# Mutating a minibinder against aprataxin

The starting design was a helical minibinder of 76 residues, seated mainly by its first, second and last helices against aprataxin from Thripinae (possibly a single domain of the protein). All outcomes below were predicted from modelled target–binder complexes, and neither structures nor binding were measured.

Target sequence: MSKSLKRQSEDDAGNEAKKPVVGHWANGLLTAMEDPNLRIFSDSKVVVIKDKYPKAKFHFLVLPKKSIPNLSSITSKHIKLLQHIHDVGREIAEREEHKNINFRMGYHAEPSMHHLHMHVISDDFDSDSLKTKKHYNSFVTAHFIDSEKLIESVKTVGKAVTPSREECQKLLKKPLACFKCGEEMANMPKLKKHFTTHI

Starting binder: SEEEFTRRMLAYLDLMDDDLVDVALSLLKRYARGMSGREVRREFIREASKRMGRRRAEEVVDFLLENPEDFFMDFI

In silico complex, binder last:
Amino acid sequence: MSKSLKRQSEDDAGNEAKKPVVGHWANGLLTAMEDPNLRIFSDSKVVVIKDKYPKAKFHFLVLPKKSIPNLSSITSKHIKLLQHIHDVGREIAEREEHKNINFRMGYHAEPSMHHLHMHVISDDFDSDSLKTKKHYNSFVTAHFIDSEKLIESVKTVGKAVTPSREECQKLLKKPLACFKCGEEMANMPKLKKHFTTHI
Amino acid sequence: SEEEFTRRMLAYLDLMDDDLVDVALSLLKRYARGMSGREVRREFIREASKRMGRRRAEEVVDFLLENPEDFFMDFI
């Protein structure tokens, strides 16, 4: 029983209607930030956690401790924070245990959860948790906003520049194609097998 | 345990094609905004039963309604 439904644990009214808990489901990242099994770095401004459902061999999230809901809340006031998030992500990616591993660093234009988070993900996409077209396309299409590109947009335009909601829906539904060579694949298993040809 | 929970989440994803995943995400977003759990359950089962049978569809949606945050975390 969730904590929200636990406050209704006096629900001796029998059948527990699974009432919506507006906003509370969006706090899963805040809980993950405090999980010692996920957290790998913390300083005064950010926390780094392992993604609970990694979509590649290495997959981390860099999160500000300050509550920022998403990219639409970003203004010029956040430039130093965004740079710090980027620098921490780069430091994690450059650790010796990641020698010869290429990483992508960026944000989803339409994330599934509140609380701003930057992905630091290896470009092998070698994970059993990478299962759906939506998983893959969220990282390899324009839905994925490169961290340096985001910072530049904020410096020059004063806000994040992202695809529209309609364009994001199209990007997430694009046919599966190898991000390295553009070859289309019929399904995720064939795509994953194809990656082995790019050694 | 958390490992068992993760295993169940991934196994239920194996039962869902891309369109059903989109249906699930849309329904859970509407649930978070006030749609009743009974209506979410009914609509998911209607869509999923053709793909996995009614009993399995009920198992999946009951899991999703009890654990909506984890499903969203998988698509973070």

The binder's C-terminal residues, Phe72 to Ile76, lay against the target's Trp25, Leu29, Tyr53, Met113 and His135, with backbone hydrogen bonds to Ser112 and others. Its first helix rested on Tyr53 and Lys131, and its acidic side chains met several target lysines. Each mutation was made on the best design so far, called the template, and compared with it.

## M73E

The M73E design ranked far worse than the starting template. Met73, in the binder's last helix, had packed against the target's Leu29, Tyr53 and Met113, whereas the glutamate variant could not be placed reliably. A carboxylate is costly to strip of water and probably suited this hydrophobic patch poorly.

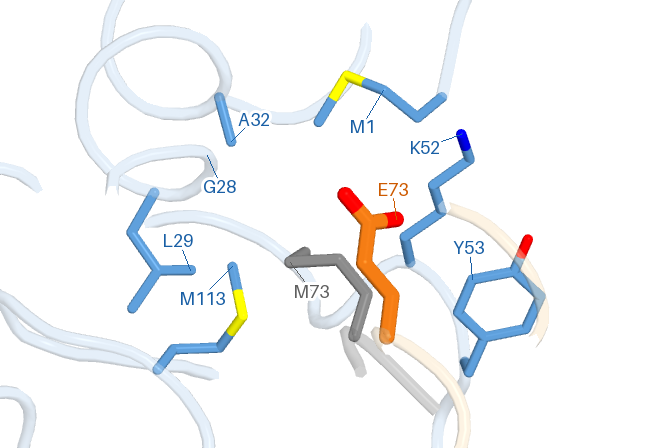
M73E near the target's Leu29, Tyr53 and Met113, with the old side chain gray, the new one orange and target residues blue. Only one of the repeated predictions is pictured each time, with dashes for its possible hydrogen bonds; some don't hold up in repeat predictions, and the text doesn't count them.

## D22S

With D22S, the binder was much less likely to bind, by the model. Asp22, in the second helix, had only grazed the target's Lys134 and Lys173, yet serine left the binding position uncertain. Negative charge near these lysines may have mattered even without close contact.

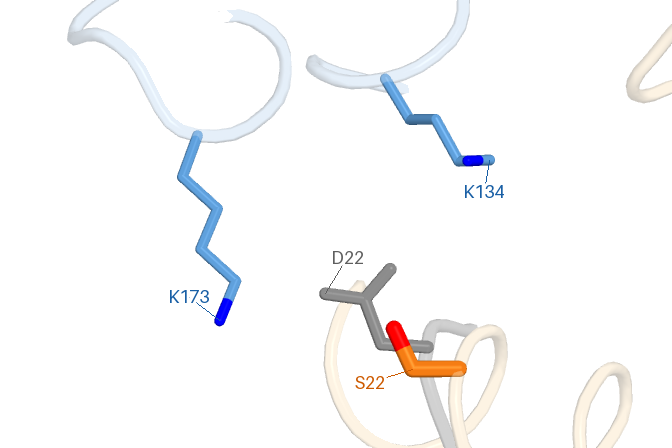
D22S beside the target's Lys134 and Lys173.

## G34M

G34M underperformed badly in silico, giving no dependable complex. The binder's Gly34 sat in a loop with no lasting target contact, so lost contacts did not explain this. The loop may have needed a backbone shape that glycine adopts easily.

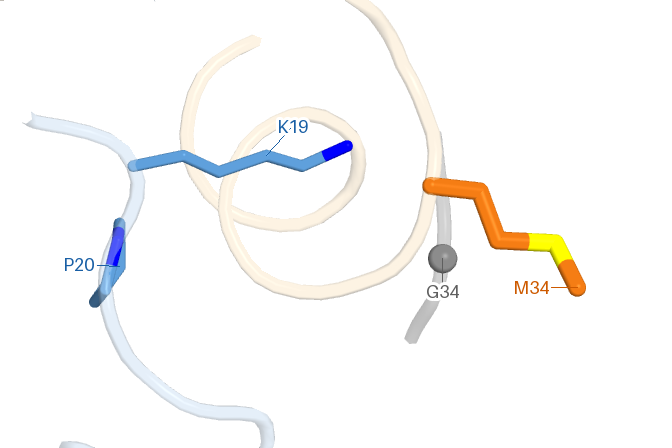
G34M near the target's Lys19 and Pro20.

## L25M

L25M ranked better and became the template. Leu25, in the binder's second helix, had packed against the target's Lys134, while the more flexible methionine made no persistent target contact. Elsewhere, the binder's Lys29 came to rest on the target's Trp25, and its Leu13 left Lys131. Any benefit was therefore probably indirect, perhaps through a small adjustment in helix packing.

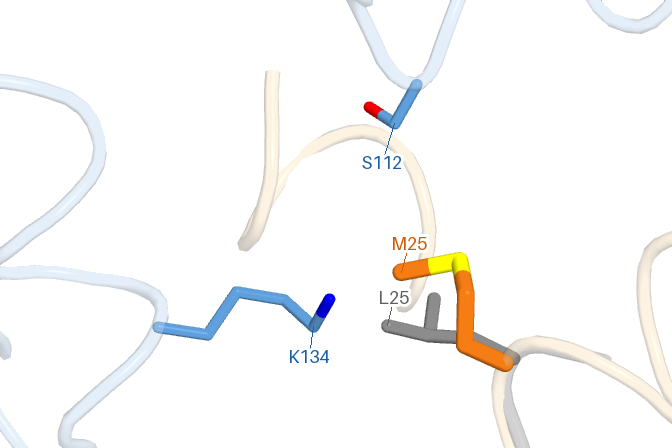
L25M with the target's Ser112 and Lys134.

## E66D

The E66D design fell far below the L25M template in the ranking. Glu66, in the fourth helix, had just brushed the target's Lys6, and the shorter aspartate had no regular partner. The binder also lost a salt bridge from Glu2 to the target's Lys52 and a hydrogen bond from Glu69 to the backbone of Gly28. Aspartate keeps the charge but favors helices less, which may have unsettled this region.

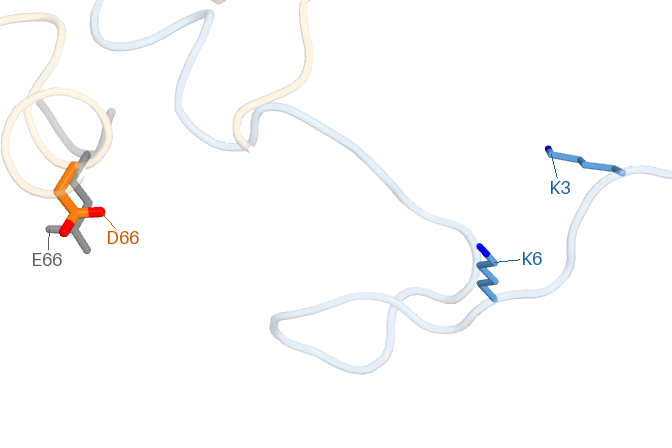
E66D near the target's Lys3 and Lys6.

## D74I

D74I ranked about level with the template and was not kept. Asp74, in the last helix, had packed on the target's Tyr53, formed a salt bridge with Lys55 and hydrogen-bonded to His135, while its backbone bonded to both Lys55 and His135. Isoleucine retained only the Tyr53 packing and the backbone bond to Lys55.

The binder shifted, gaining backbone bonds from Met73 to Lys55 and from Ile76 to His135, while its first helix lost more contacts than it gained. These exchanges may have balanced out, and the charge at position 74 appeared dispensable.

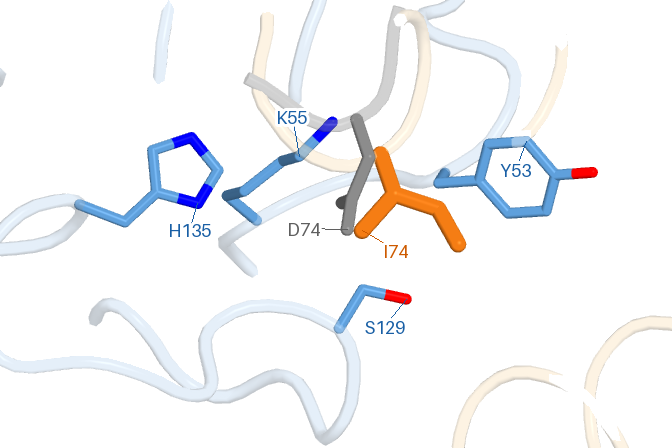
D74I among the target's Tyr53, Lys55, Ser129 and His135.

## F72L

F72L underperformed the template in silico. Like phenylalanine, leucine at this last-helix position packed on the target's Trp25 and Met113 and made a backbone hydrogen bond to Ser112. However, the binder moved. Its Glu2, Thr6 and Asp14 lost contacts with Lys52, Tyr53 and Lys131, respectively, although Leu10, Asp18 and Pro68 gained others. A smaller, non-aromatic side chain probably filled the space beside Trp25 less well.

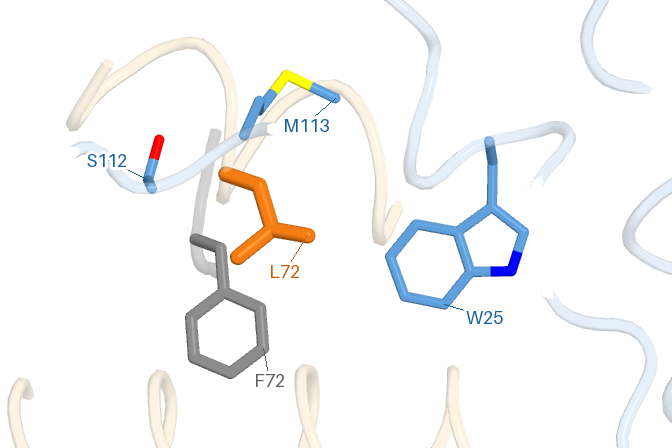
F72L against the target's Trp25, Ser112 and Met113.

## F72N

Asparagine at the same position, F72N, ranked far worse, and the model found no convincing arrangement for the pair. A small polar amide presumably could not replace the broad nonpolar face that the binder's Phe72 presented to the target's Trp25 and Met113.

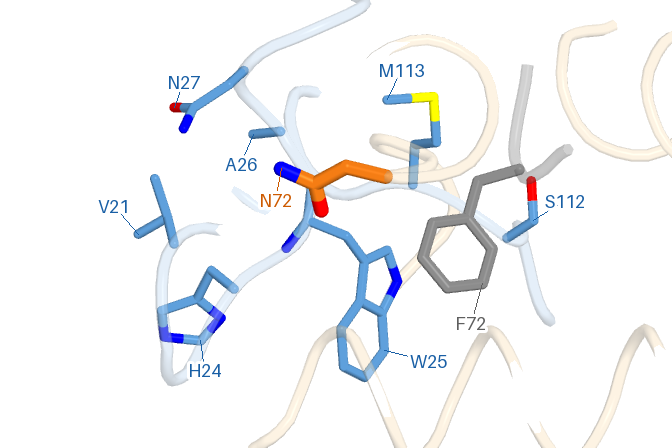
F72N laid onto the earlier design's pose, near the target's Trp25, Ser112 and Met113.

## T6F

By the model, T6F made binding far less likely. Thr6, in the binder's first helix, had packed on the target's Tyr53, but with phenylalanine the placement became unreliable. Although aromatic rings can pair well, there may have been too little room here for another.

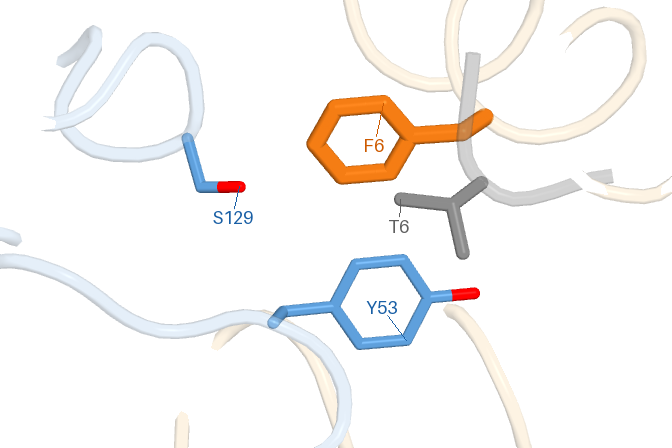
T6F beside the target's Tyr53 and Ser129.

## F72Y

F72Y underperformed the template by a wide margin in silico, with no well-defined complex. Tyrosine preserved the ring with which the binder's Phe72 had met the target's Trp25 and Met113, adding only a hydroxyl. That group may have been crowded or buried without a partner. Together with the leucine and asparagine results, this suggested a site selective for both shape and nonpolar character.

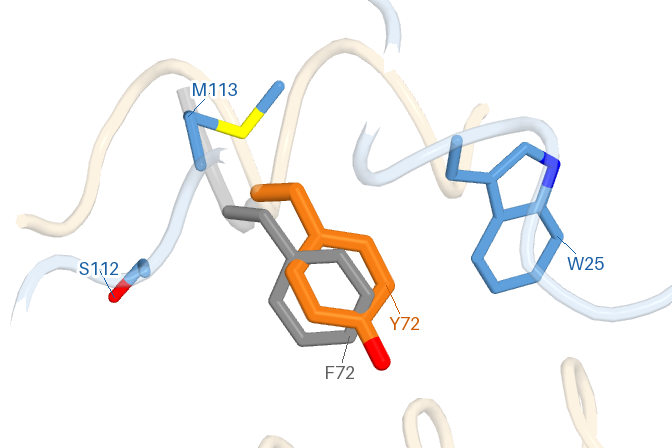
F72Y with the target's Trp25, Ser112 and Met113.

## D74S

D74S outperformed the template in silico and replaced it, carrying L25M forward. Serine gave up aspartate's salt bridge to the target's Lys55 and side-chain bond to His135, but kept the Tyr53 packing and the backbone bonds to both. As the binder shifted, its Leu10 reached Tyr53 and Leu13 returned to Lys131, while Ile76 lost backbone bonds to His108 and His119.

Isoleucine had also removed the charge, without benefit. Serine's advantage may thus have come from its small size, which could let the backbone stay near His135 as the first helix settled.

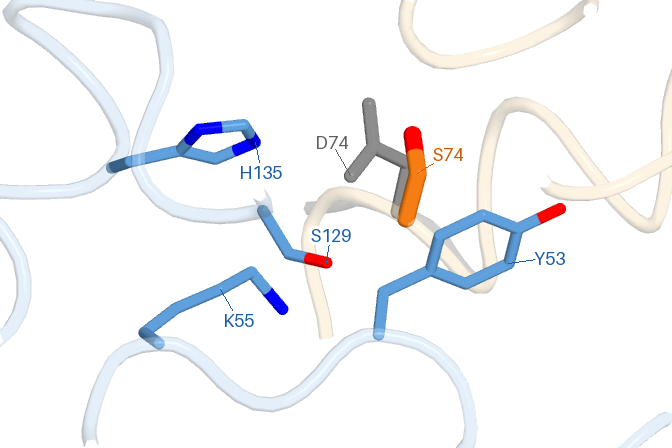
D74S among the target's Tyr53, Lys55, Ser129 and His135.

## A32G

A32G ranked much like the L25M+D74S template, which was retained. Ala32, in the second helix, had packed on the target's Trp25, whereas glycine formed a backbone-to-backbone hydrogen bond with Val22. The binder's Ile76 also gained a backbone bond to Lys55 and lost contact with His117. New hydrogen bonding may have offset the lost packing.

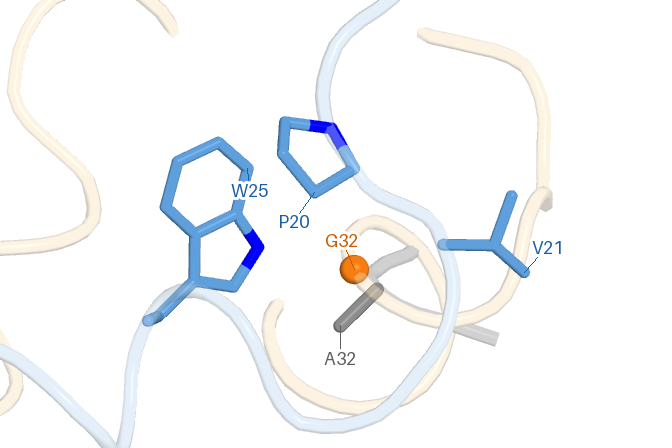
A32G near the target's Pro20, Val21 and Trp25.

## D14P

The model rated D14P about as likely to bind as the template, and it was set aside. Proline, in the first helix, still packed on the target's Lys131 but could not make aspartate's salt bridge. The binder's Asp19 gained a salt bridge to Lys173 and Met73 reached Gly28, while Ile76 left His117. These gains may have compensated, despite proline's tendency to disrupt helices.

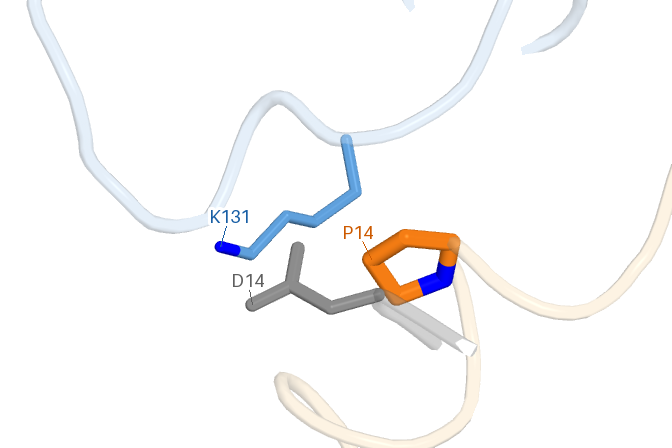
D14P beside the target's Lys131.

## S1G

S1G left the ranking essentially unchanged and was not adopted. Neither serine nor glycine at the binder's N terminus held a contact with the target, consistent with a tolerant chain end.

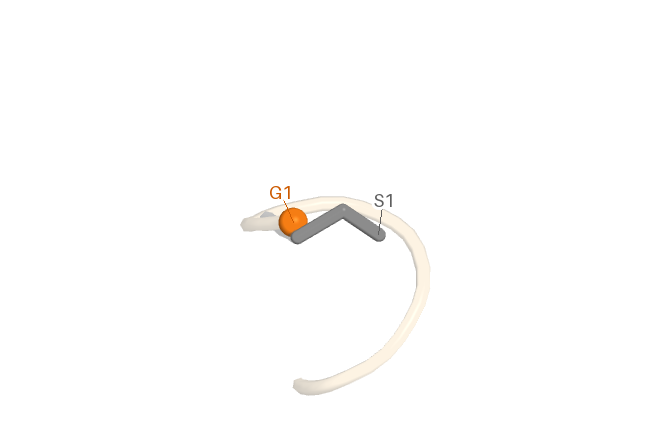
S1G, with no target residue close enough to be drawn.

## A11S

A11S performed on a par with the template in silico and was not carried forward. Neither side chain at this first-helix position engaged the target consistently, and the added hydroxyl was apparently tolerated.

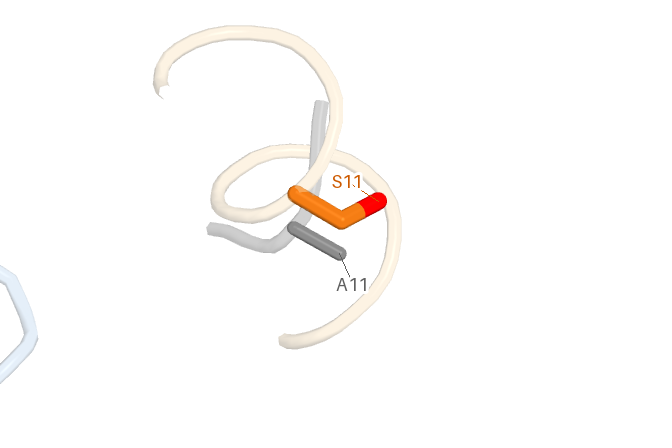
A11S, with no target residue in drawing range.

## The final design and the target's preferences

The best design was L25M+D74S, which ranked far better than the start and had a confidently predicted interface.

Final binder: SEEEFTRRMLAYLDLMDDDLVDVAMSLLKRYARGMSGREVRREFIREASKRMGRRRAEEVVDFLLENPEDFFMSFI

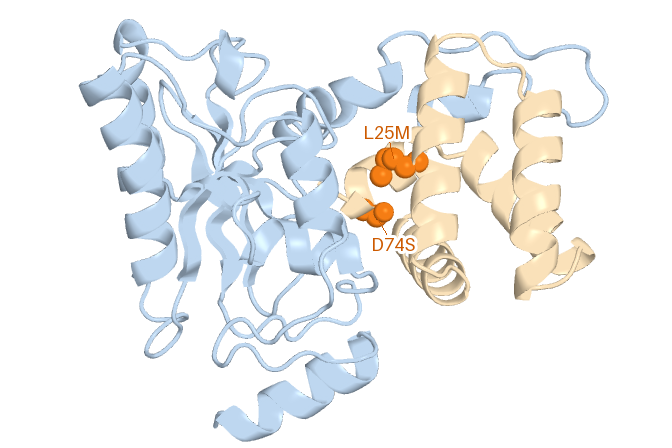
The final complex, with the target pale blue, the binder pale orange and the side chains that differ from the start as orange spheres.

The predictions favored a hydrophobic C-terminal anchor on the binder: phenylalanine at 72 against the target's Trp25 and Met113, and methionine at 73 against Leu29, Tyr53 and Met113. Phe75 and Ile76 extended this anchor and made backbone bonds to Ser112, though neither was varied. Serine did best of the residues tried at 74, where backbone bonds seemed to matter more than charge, and methionine was preferred to leucine at 25.

Around the anchor, the model favored compact threonine at binder position 6 beside the target's Tyr53, glycine at 34, glutamate at 66 and aspartate at 22, which in the final complex formed salt bridges with Lys134 and Lys173. Positions 1, 11, 14 and 32 tolerated the mutations tried. The changes predicted to weaken binding, and so to be avoided, were a smaller or more polar residue at 72, negative charge at 73, bulk at 6 or 34, a shorter acid at 66 and loss of the acid at 22.